Side-chain edits in a minibinder against a MoaD/ThiS family protein

The binder covers a face of its target made of several strands, the edge of a helix and the neighbouring loops. The target is a MoaD/ThiS family protein from the TACK group of archaea, possibly one domain of it, and the binder is a helical protein of 94 residues.

Target sequence: MDMKKDTLLQRGVVRVVISGPLRLILGKEIIIDYNDGITIHDIVNQLSKLYNEKTGRGHNKFSDLLNQLIIYINGNRWDKKTYLKIDRDTRIDIIHIINGG

Starting binder: SKEEKLKRARKKIIKELVKKIEKNLSGIPELISLIKDMDEDDKADFAIFALHQVKNPKVLKEVLKELKKEFKNPDIKQVLKNFMKDKLKELKAQ

Folding the sequences together gives this model.
């Protein structure tokens, strides 16, 4: 009863799965707490903060890296411009492509 | 690190396998055998890398067809499909 009611009121998560060299910095999976109104830009900002924390010493900003990324929201490519609200329990795949490699 | 070296070595093997597959599709089972026992997210990482290496559109479609069989998660299958579509678009625009 209480546990089931609390589960129905749980906010859920957003799952970010990373492929390519970015895995070495951020790992293969990042779990982000869902909140009502969260957007893809909020998620990118959280990833940027994590990236800066892990790289530390004035390394490239995550925004500069963004041009090398392909981002899928529940399998659908994001254009990197449109503000999109992210639903509860969304999967985001980030694919880091380096040409030639 | 040893893990990083192993991943680089496996990706070198995949590059060579794709060159063989471009000439003869019978090489696809060897590519599948390299990744089949990994968890799905690691498999997706290597599958995307393999698809990225393919230059022939007909071969790309065949490699995707076989790679998709290794995944249960429909979101991963959709990512692979859309990545191939993006790649095909790039290859045709040359």
């Amino acid at each position: 009863m209480d546990m089931k009611k609390d589960t129905l009121l749980q906010r859920g998560v957003v799952r970010v799965v990373i492929s390519g060299p970015l895995r070495l910095i951020l790992g293969k999976e990042i779990i982000i707490d869902y909140n009502d109104g969260i957007t893809i830009h909020d998620i990118v900002n959280q990833l940027s903060k994590l990236y800066n924390e892990k790289t530390g010493r004035g390394h490239n900003k995550f925004s500069d890296l963004l041009n090398q990324l392909i981002i899928y929201i529940n399998g659908n490519r994001w254009d990197k411009k449109t503000y999109l609200k992210i639903d509860r329990d969304t999967r985001i795949d980030i694919i880091h492509i380096i040409n030639g490699g | 690190s040893k893990e990083e070296k192993l991943k680089r070595a496996r990706k070198k093997i995949i590059k060579e396998l794709v060159k063989k597959i471009e000439k003869n599709l019978s090489g696809i089972p060897e590519l599948i055998s390299l990744i089949k026992d990994m968890d799905e997210d690691d498999k997706a990482d290597f599958a995307i890398f393999a698809l990225h290496q393919v230059k022939n559109p007909k071969v790309l479609k065949e490699v995707l067809k076989e790679l998709k069989k290794e995944f249960k998660n429909p979101d991963i299958k959709q990512v692979l499909k859309n990545f191939m579509k993006d790649k095909l678009k790039e290859l045709k625009a040359q």

One side of this face is basic, carrying the target's Arg15, Arg23, Lys28 and Arg91. The other presents Ile70, Tyr72, Ile95 and Ile97, with a loop from Asn74 to Arg77 alongside. The binder lays its third and fifth helices across the face, and its first helix reaches the rim.

Both the structures and the verdicts on whether binding rises, falls or holds come from computation, not measurement. Each design is made from, and compared with, the best one so far, called the working design.

1. D39E+A44M is expected to enhance affinity. In the binder loop before helix 3, Glu39 keeps the salt bridge that Asp39 makes with the target's Lys28. On helix 3, Ala44 only grazes the target's Ser19, whereas the longer Met44 packs against its Asp93. The added packing may explain the gain, but neither edit is tested alone. Both enter the working design.

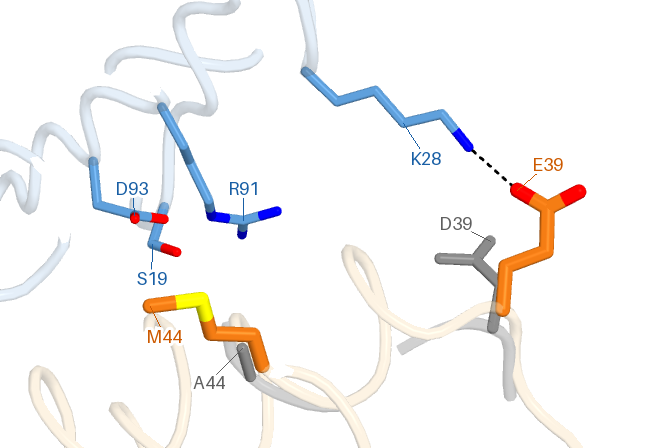
D39E+A44M near the target's Ser19, Lys28, Arg91 and Asp93, with old side chains in gray, new ones in orange and target residues in blue. Here and below, any dashes link polar atoms that lie close in one sampled model; the description keeps to bonds found in a majority of the models.

2. H52N leaves predicted affinity about the same. His52, on binder helix 3, rests against the target's Ile97, and the smaller Asn only brushes it. Close packing by the ring seems dispensable here, but with nothing gained, His52 stays.

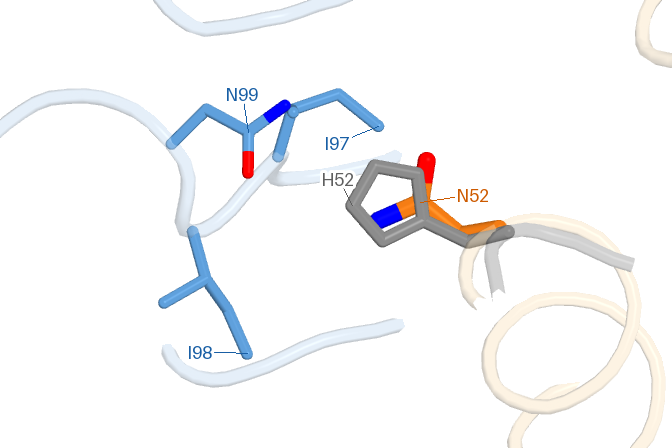
H52N beside the target's Ile97, Ile98 and Asn99.

3. With N73D, the modelled interaction gets weaker. Asn73, in a binder loop, makes only glancing contact with the target's Arg91, and Asp turns this into a salt bridge. Elsewhere, however, the binder's Asp41 loses its bridge to Arg15, and its Asp45 stops packing on Ser19. The new charge pair may come at the expense of more valuable ones, and the edit is dropped.

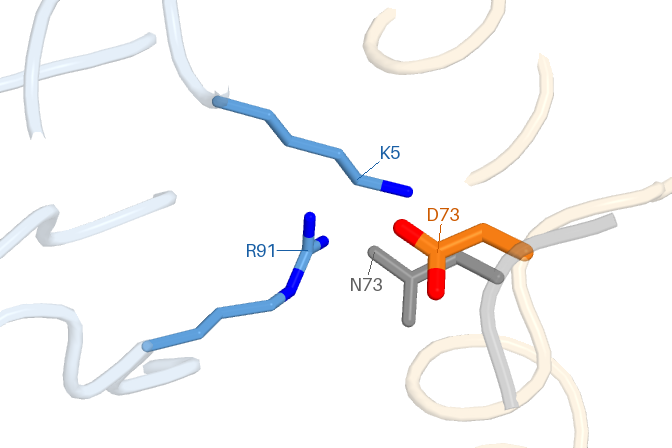
N73D with the target's Lys5 and Arg91.

4. D45Q+Q78F is expected to reduce affinity sharply. Asp45, on binder helix 3, packs on the target's Ser19 and Arg23, forms a salt bridge with Arg23 and hydrogen-bonds to the Gly20 backbone. Gln78, on helix 5, lies against the target's Gly75. The variant has no reliable predicted placement, so its contacts cannot be read. Either the lost charge or the bulky ring could be responsible, and neither edit is kept.

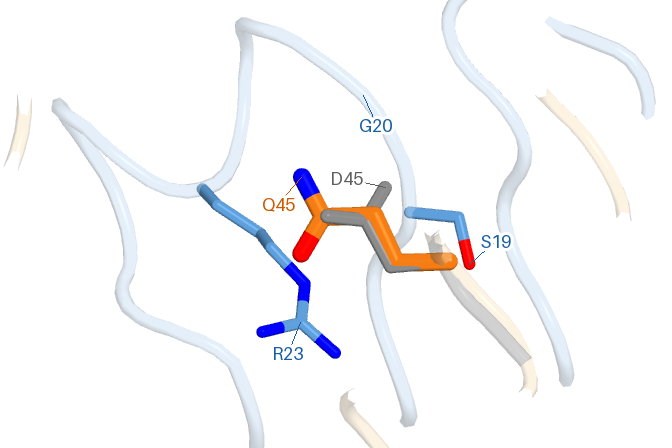
D45Q, overlaid on the earlier design, with the target's Ser19, Gly20 and Arg23.

5. H52G lowers predicted affinity. Without a side chain, binder position 52 loses its contact with the target's Ile97, and a hydrogen bond gained between the binder's Lys15 and the target's Gly100 backbone does not compensate. Since Asn is tolerated, a modest side chain may be enough, while glycine offers no packing and tends to loosen a helix. His52 is retained.

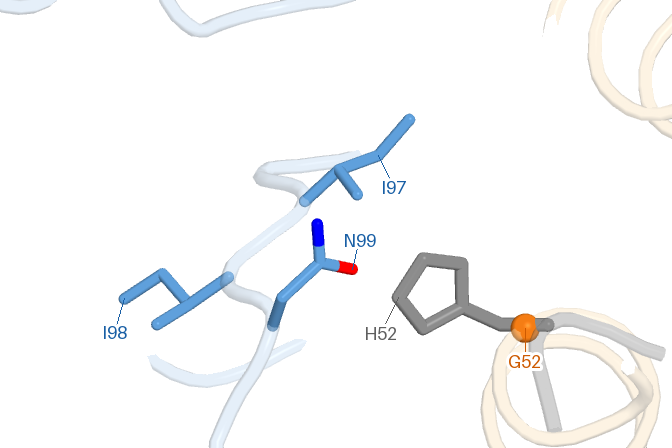
H52G next to the target's Ile97, Ile98 and Asn99.

6. Q78K makes the modelled interaction stronger. Like Gln, Lys at this position on binder helix 5 packs on the target's Gly75, but it also donates a hydrogen bond to Asn76. A long, flexible side chain ending in an amine appears well suited to this polar loop. Lys78 joins the working design.

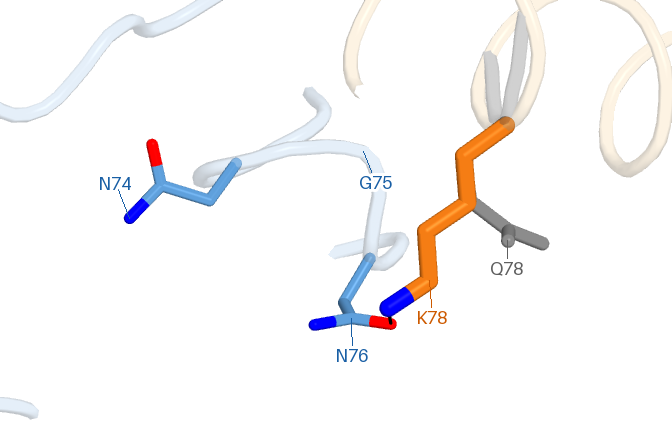
Q78K alongside the target's Asn74, Gly75 and Asn76.

7. For K7Q+F83V, affinity is expected to fall. Lys7, on binder helix 1, sits near the like charge of the target's Arg23, and Gln7 makes no lasting contact. Phe83, on helix 5, packs on the target's Ile70, Ile95 and Ile97 and has a backbone hydrogen bond with Tyr72. Val83 merely skims Tyr72 and Ile95, and the binder's His52 also loses Ile97. Lost hydrophobic packing is the likelier cause, though the pair does not separate the two edits. Both are discarded.

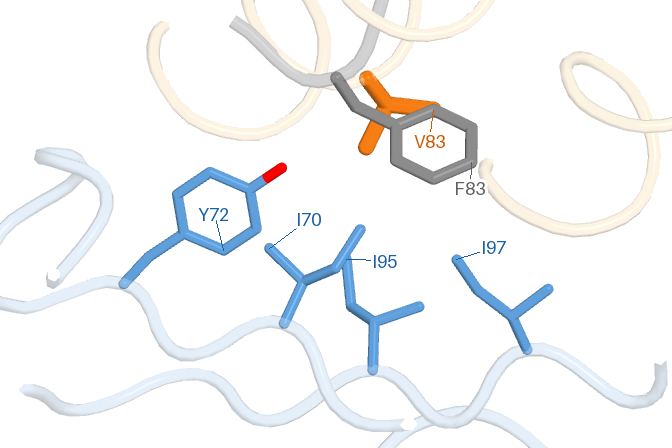
F83V with the target's Ile70, Tyr72, Ile95 and Ile97.

8. D42A brings a large drop in predicted affinity. Asp42, on binder helix 3, forms salt bridges with both Arg23 and Lys28 of the target. Ala42 holds no contact, and the binder settles in a different orientation. This suggests that the double bridge helps fix where the binder sits, and Asp42 stays.

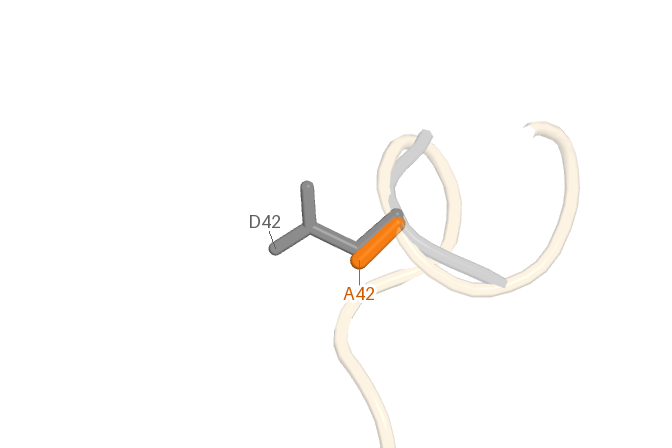
D42A with the two binders overlaid and no target residue near enough to draw.

9. The modelled interaction weakens with D41Q. Asp41, on binder helix 3, bridges the target's Arg15 and Arg91, packs on Val17 and has a backbone hydrogen bond with Arg23, although it lies near the negative Glu29. Gln41 trades all this for packing and a hydrogen bond with Glu29. The binder's Met44 and Asp45 also lose their packing on Asp93 and Ser19, respectively. Two salt bridges appear to be worth one nearby repulsion, so Asp41 remains.

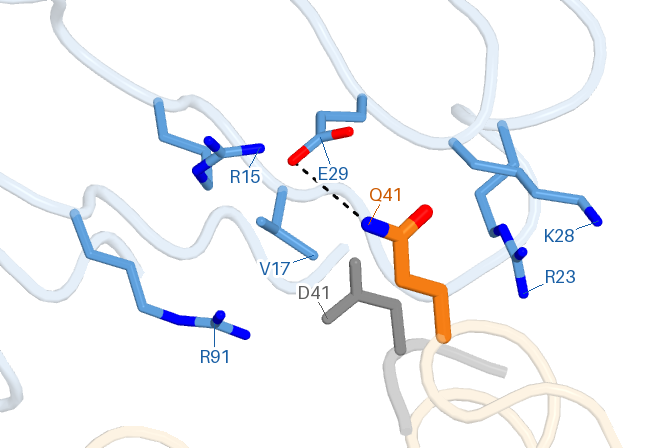
D41Q among the target's Arg15, Val17, Arg23, Lys28, Glu29 and Arg91.

10. D42Q is expected to reduce affinity greatly. Where the binder's Asp42 bridges the target's Arg23 and Lys28, the neutral Gln hardly reaches Arg23. The binder shifts, its Met44 leaves Asp93 and its Asp41 moves away from Glu29. Hydrogen-bonding ability apparently cannot stand in for the negative charge, and the edit is set aside.

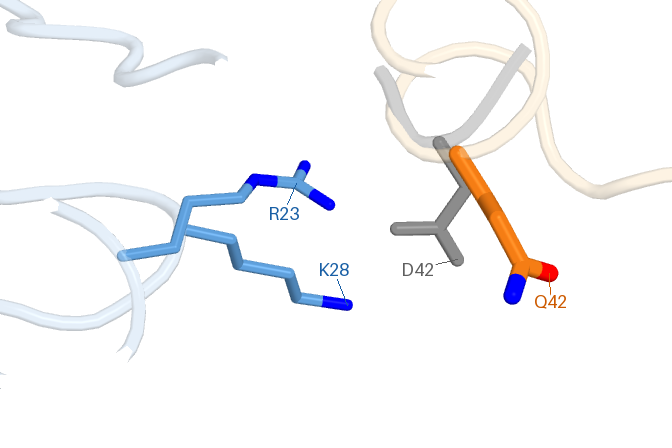
D42Q with the target's Arg23 and Lys28.

11. E4D+N82Q is expected to preserve affinity. On binder helix 1, shortening Glu4 to Asp thins the contact with the target's Leu24. On helix 5, Asn82 hydrogen-bonds to the target's Gly75 backbone, while Gln82 packs on Tyr72 instead. The binder's Lys78 gains packing on Asn74, but its Asp45 loses Ser19 and its Phe83 loses the backbone hydrogen bond with Tyr72. These changes may roughly cancel, and the working design is unchanged.

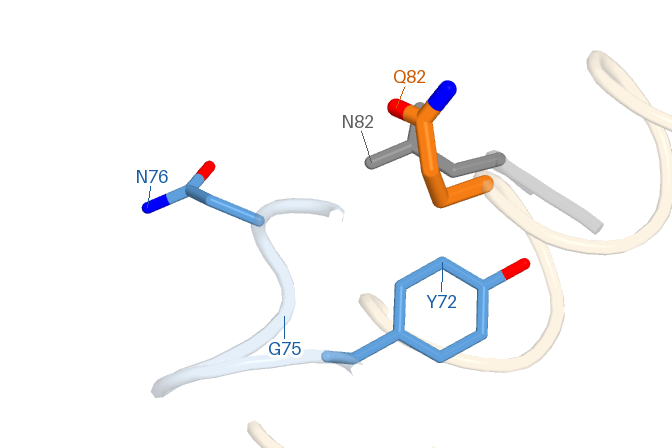
N82Q near the target's Tyr72, Gly75 and Asn76.

12. With F83I, the modelled interaction gets much weaker. Of the three target isoleucines under the binder's Phe83, Ile83 reaches only Ile95. The backbone hydrogen bond with Tyr72 disappears, as does the packing of the binder's Asp86 on Arg77. Hydrophobicity alone seems insufficient, and the breadth of the ring probably matters. The contacts do not explain why this fares worse than the pair containing Val83. Phe83 is kept.

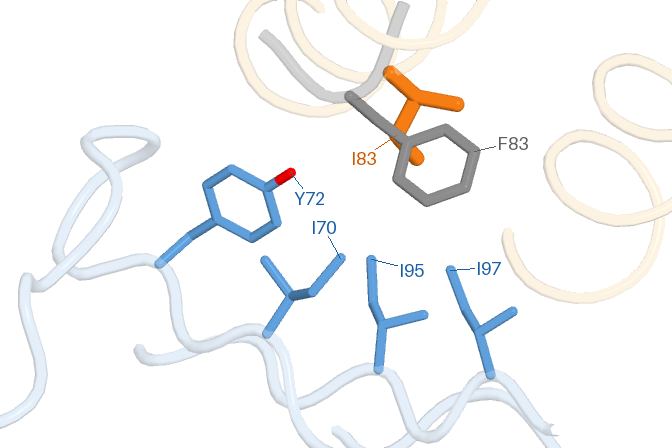
F83I with the target's Ile70, Tyr72, Ile95 and Ile97.

13. D75K raises predicted affinity. Asp75, on binder helix 5, makes only faint contact with the target's Asn74, Gly75 and Arg91. Lys75 packs on Asn74 and Arg91 and hydrogen-bonds to Asn74 and the Asp89 backbone. Its reach seems to outweigh both the nearby positive charge of Arg91 and the loss of a hydrogen bond from the binder's Asp86 to Tyr72. Lys75 is carried forward.

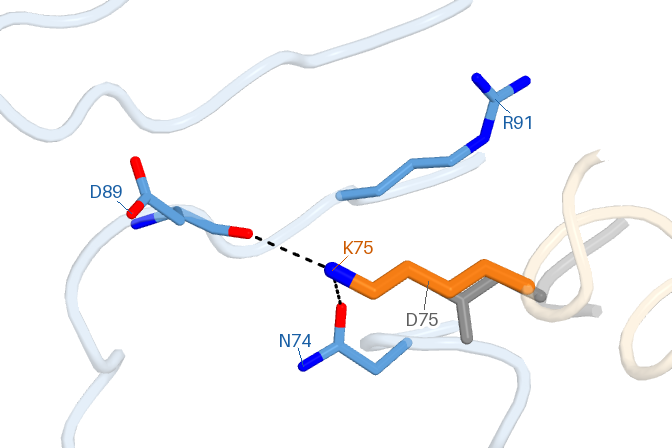
D75K beside the target's Asn74, Asp89 and Arg91.

14. V79Q is predicted to cost a great deal of affinity. Val79, on binder helix 5, packs against the target's Tyr72 and Asp93. With Gln, the binder cannot be placed with confidence, so no new contacts can be described. A longer, polar side chain plausibly fits poorly where a compact, nonpolar one sits. Val79 stays.

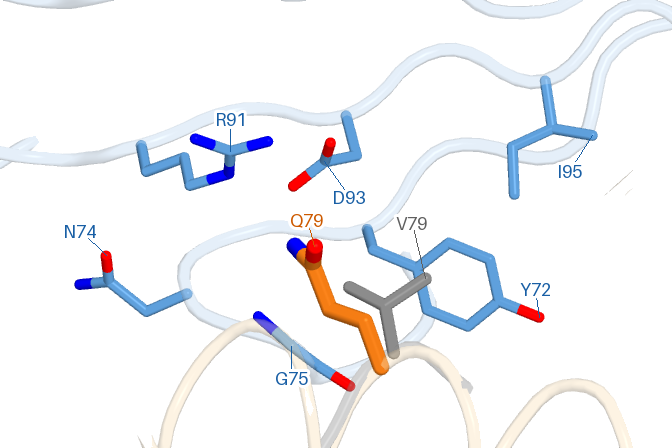
V79Q, overlaid on the earlier design, with the target's Tyr72, Asn74, Gly75, Arg91, Asp93 and Ile95.

15. K7S+D86E weakens the modelled interaction considerably. Replacing the binder's Lys7 with Ser removes the charge near the target's Arg23 and leaves no stable contact. Asp86, on helix 5, bridges the target's Arg77, but Glu86 pairs with Arg15 and Arg23 and packs on Val17. These new contacts belong to a different docking arrangement, so they do not add to the existing interface. Neither edit can be singled out, and both are dropped.

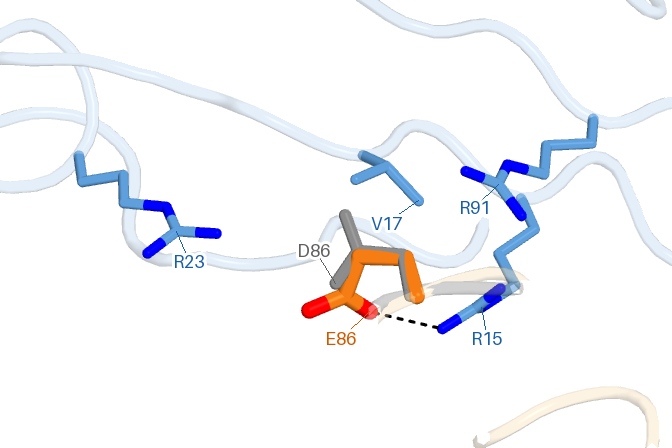
D86E, with the two binders overlaid, and the target's Arg15, Val17, Arg23 and Arg91.

16. Affinity is expected to fall steeply with D42M. The binder's Met42 replaces neither salt bridge to the target's Arg23 and Lys28, finds no other lasting contact, and the binder docks differently. Small, polar and hydrophobic neutral side chains all give large predicted losses here, which points to the charge as the key feature. Asp42 is retained.

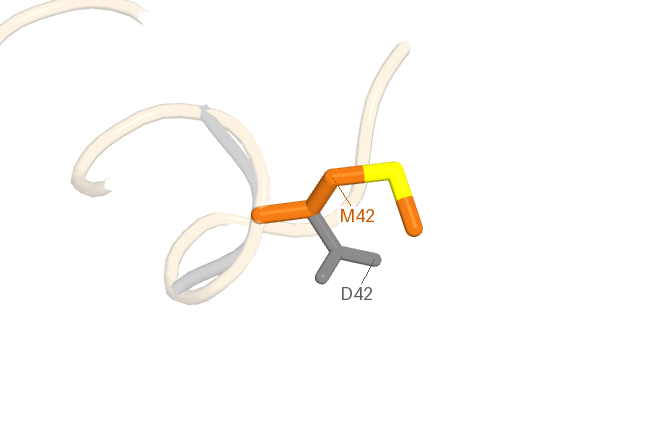
D42M with the two binders overlaid and no target residue within drawing range.

17. K7L+F83H greatly reduces predicted affinity. The edits remove the binder's Lys7 from beside the target's Arg23 and put a smaller, more polar ring where Phe83 packs on Ile70 and Ile97. No dependable model of the complex emerges. A poor match between His and the isoleucines would fit the other results at position 83, but Leu7 may contribute. Neither edit is adopted.

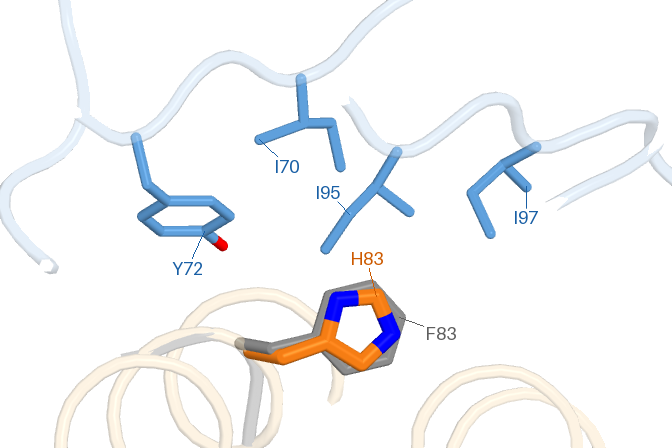
F83H, overlaid on the earlier design, with the target's Ile70, Tyr72, Ile95 and Ile97.

18. E39Y makes the modelled interaction far weaker. The salt bridge from the binder's Glu39 to the target's Lys28 is lost, Tyr39 finds no regular partner, and the binder takes up another position. Both Asp and Glu form this bridge, so the loop position appears to call for an acid. Glu39 stays.

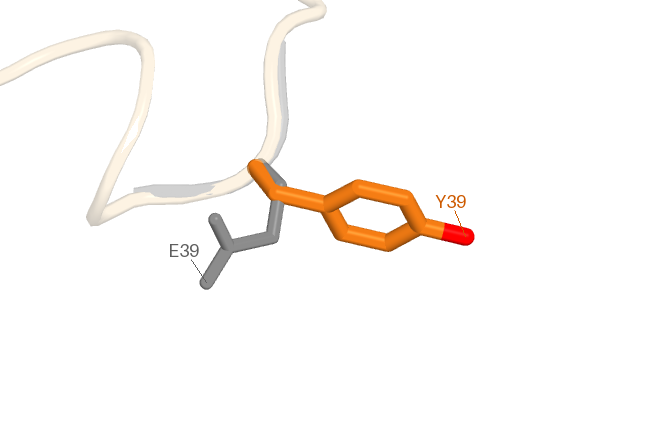
E39Y with the two binders overlaid and no target residue close enough to show.

19. With Q53H, predicted affinity holds about level. Neither Gln nor His at this position on binder helix 3 keeps contact with the target, which probably explains the indifference. The working design keeps Gln53.

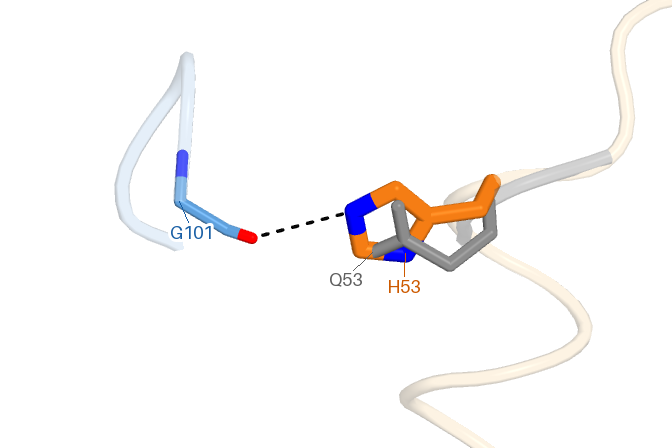
Q53H with the target's Gly101.

The best design overall is design 13, which carries D39E+A44M+Q78K+D75K. It is expected to bind much more strongly than the starting binder, and its interface is modelled with confidence.

Final binder: SKEEKLKRARKKIIKELVKKIEKNLSGIPELISLIKDMEEDDKMDFAIFALHQVKNPKVLKEVLKELKKEFKNPKIKKVLKNFMKDKLKELKAQ

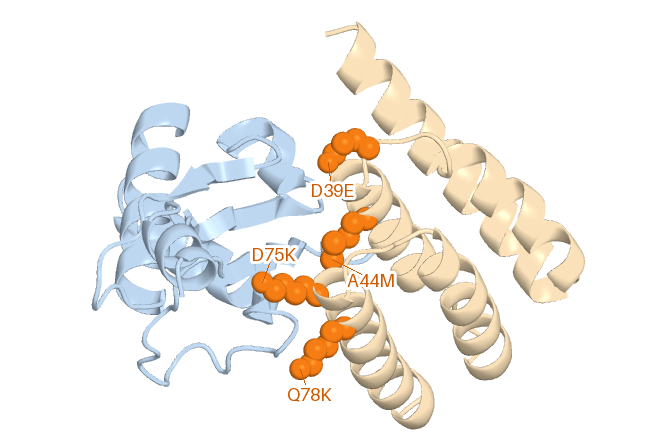
The whole final complex, with the target in pale blue, the binder in pale orange and side chains that differ from the start as orange spheres.

Against the basic side of this target, the predictions favor a cluster of binder acids: position 39 facing Lys28, Asp41 facing Arg15 and Arg91, and Asp42 between Arg23 and Lys28. Asp45 belongs to the same network, though it is only changed as part of a pair. On the nonpolar side, they favor the binder's broad Phe83 over the target's isoleucines, a compact Val79 against Tyr72, and a side chain such as His or Asn at position 52 beside Ile97. Along the target's polar loops, they favor lysines at binder positions 75 and 78, which both pack and donate hydrogen bonds. Met44 adds packing on the target's Asp93, with its credit shared with Glu39.

The predictions argue against neutralizing binder positions 39, 41 or 42, shrinking Phe83, or placing Gln at 79 or Gly at 52. They also disfavor an extra acid at 73, where a new salt bridge comes with the loss of established contacts.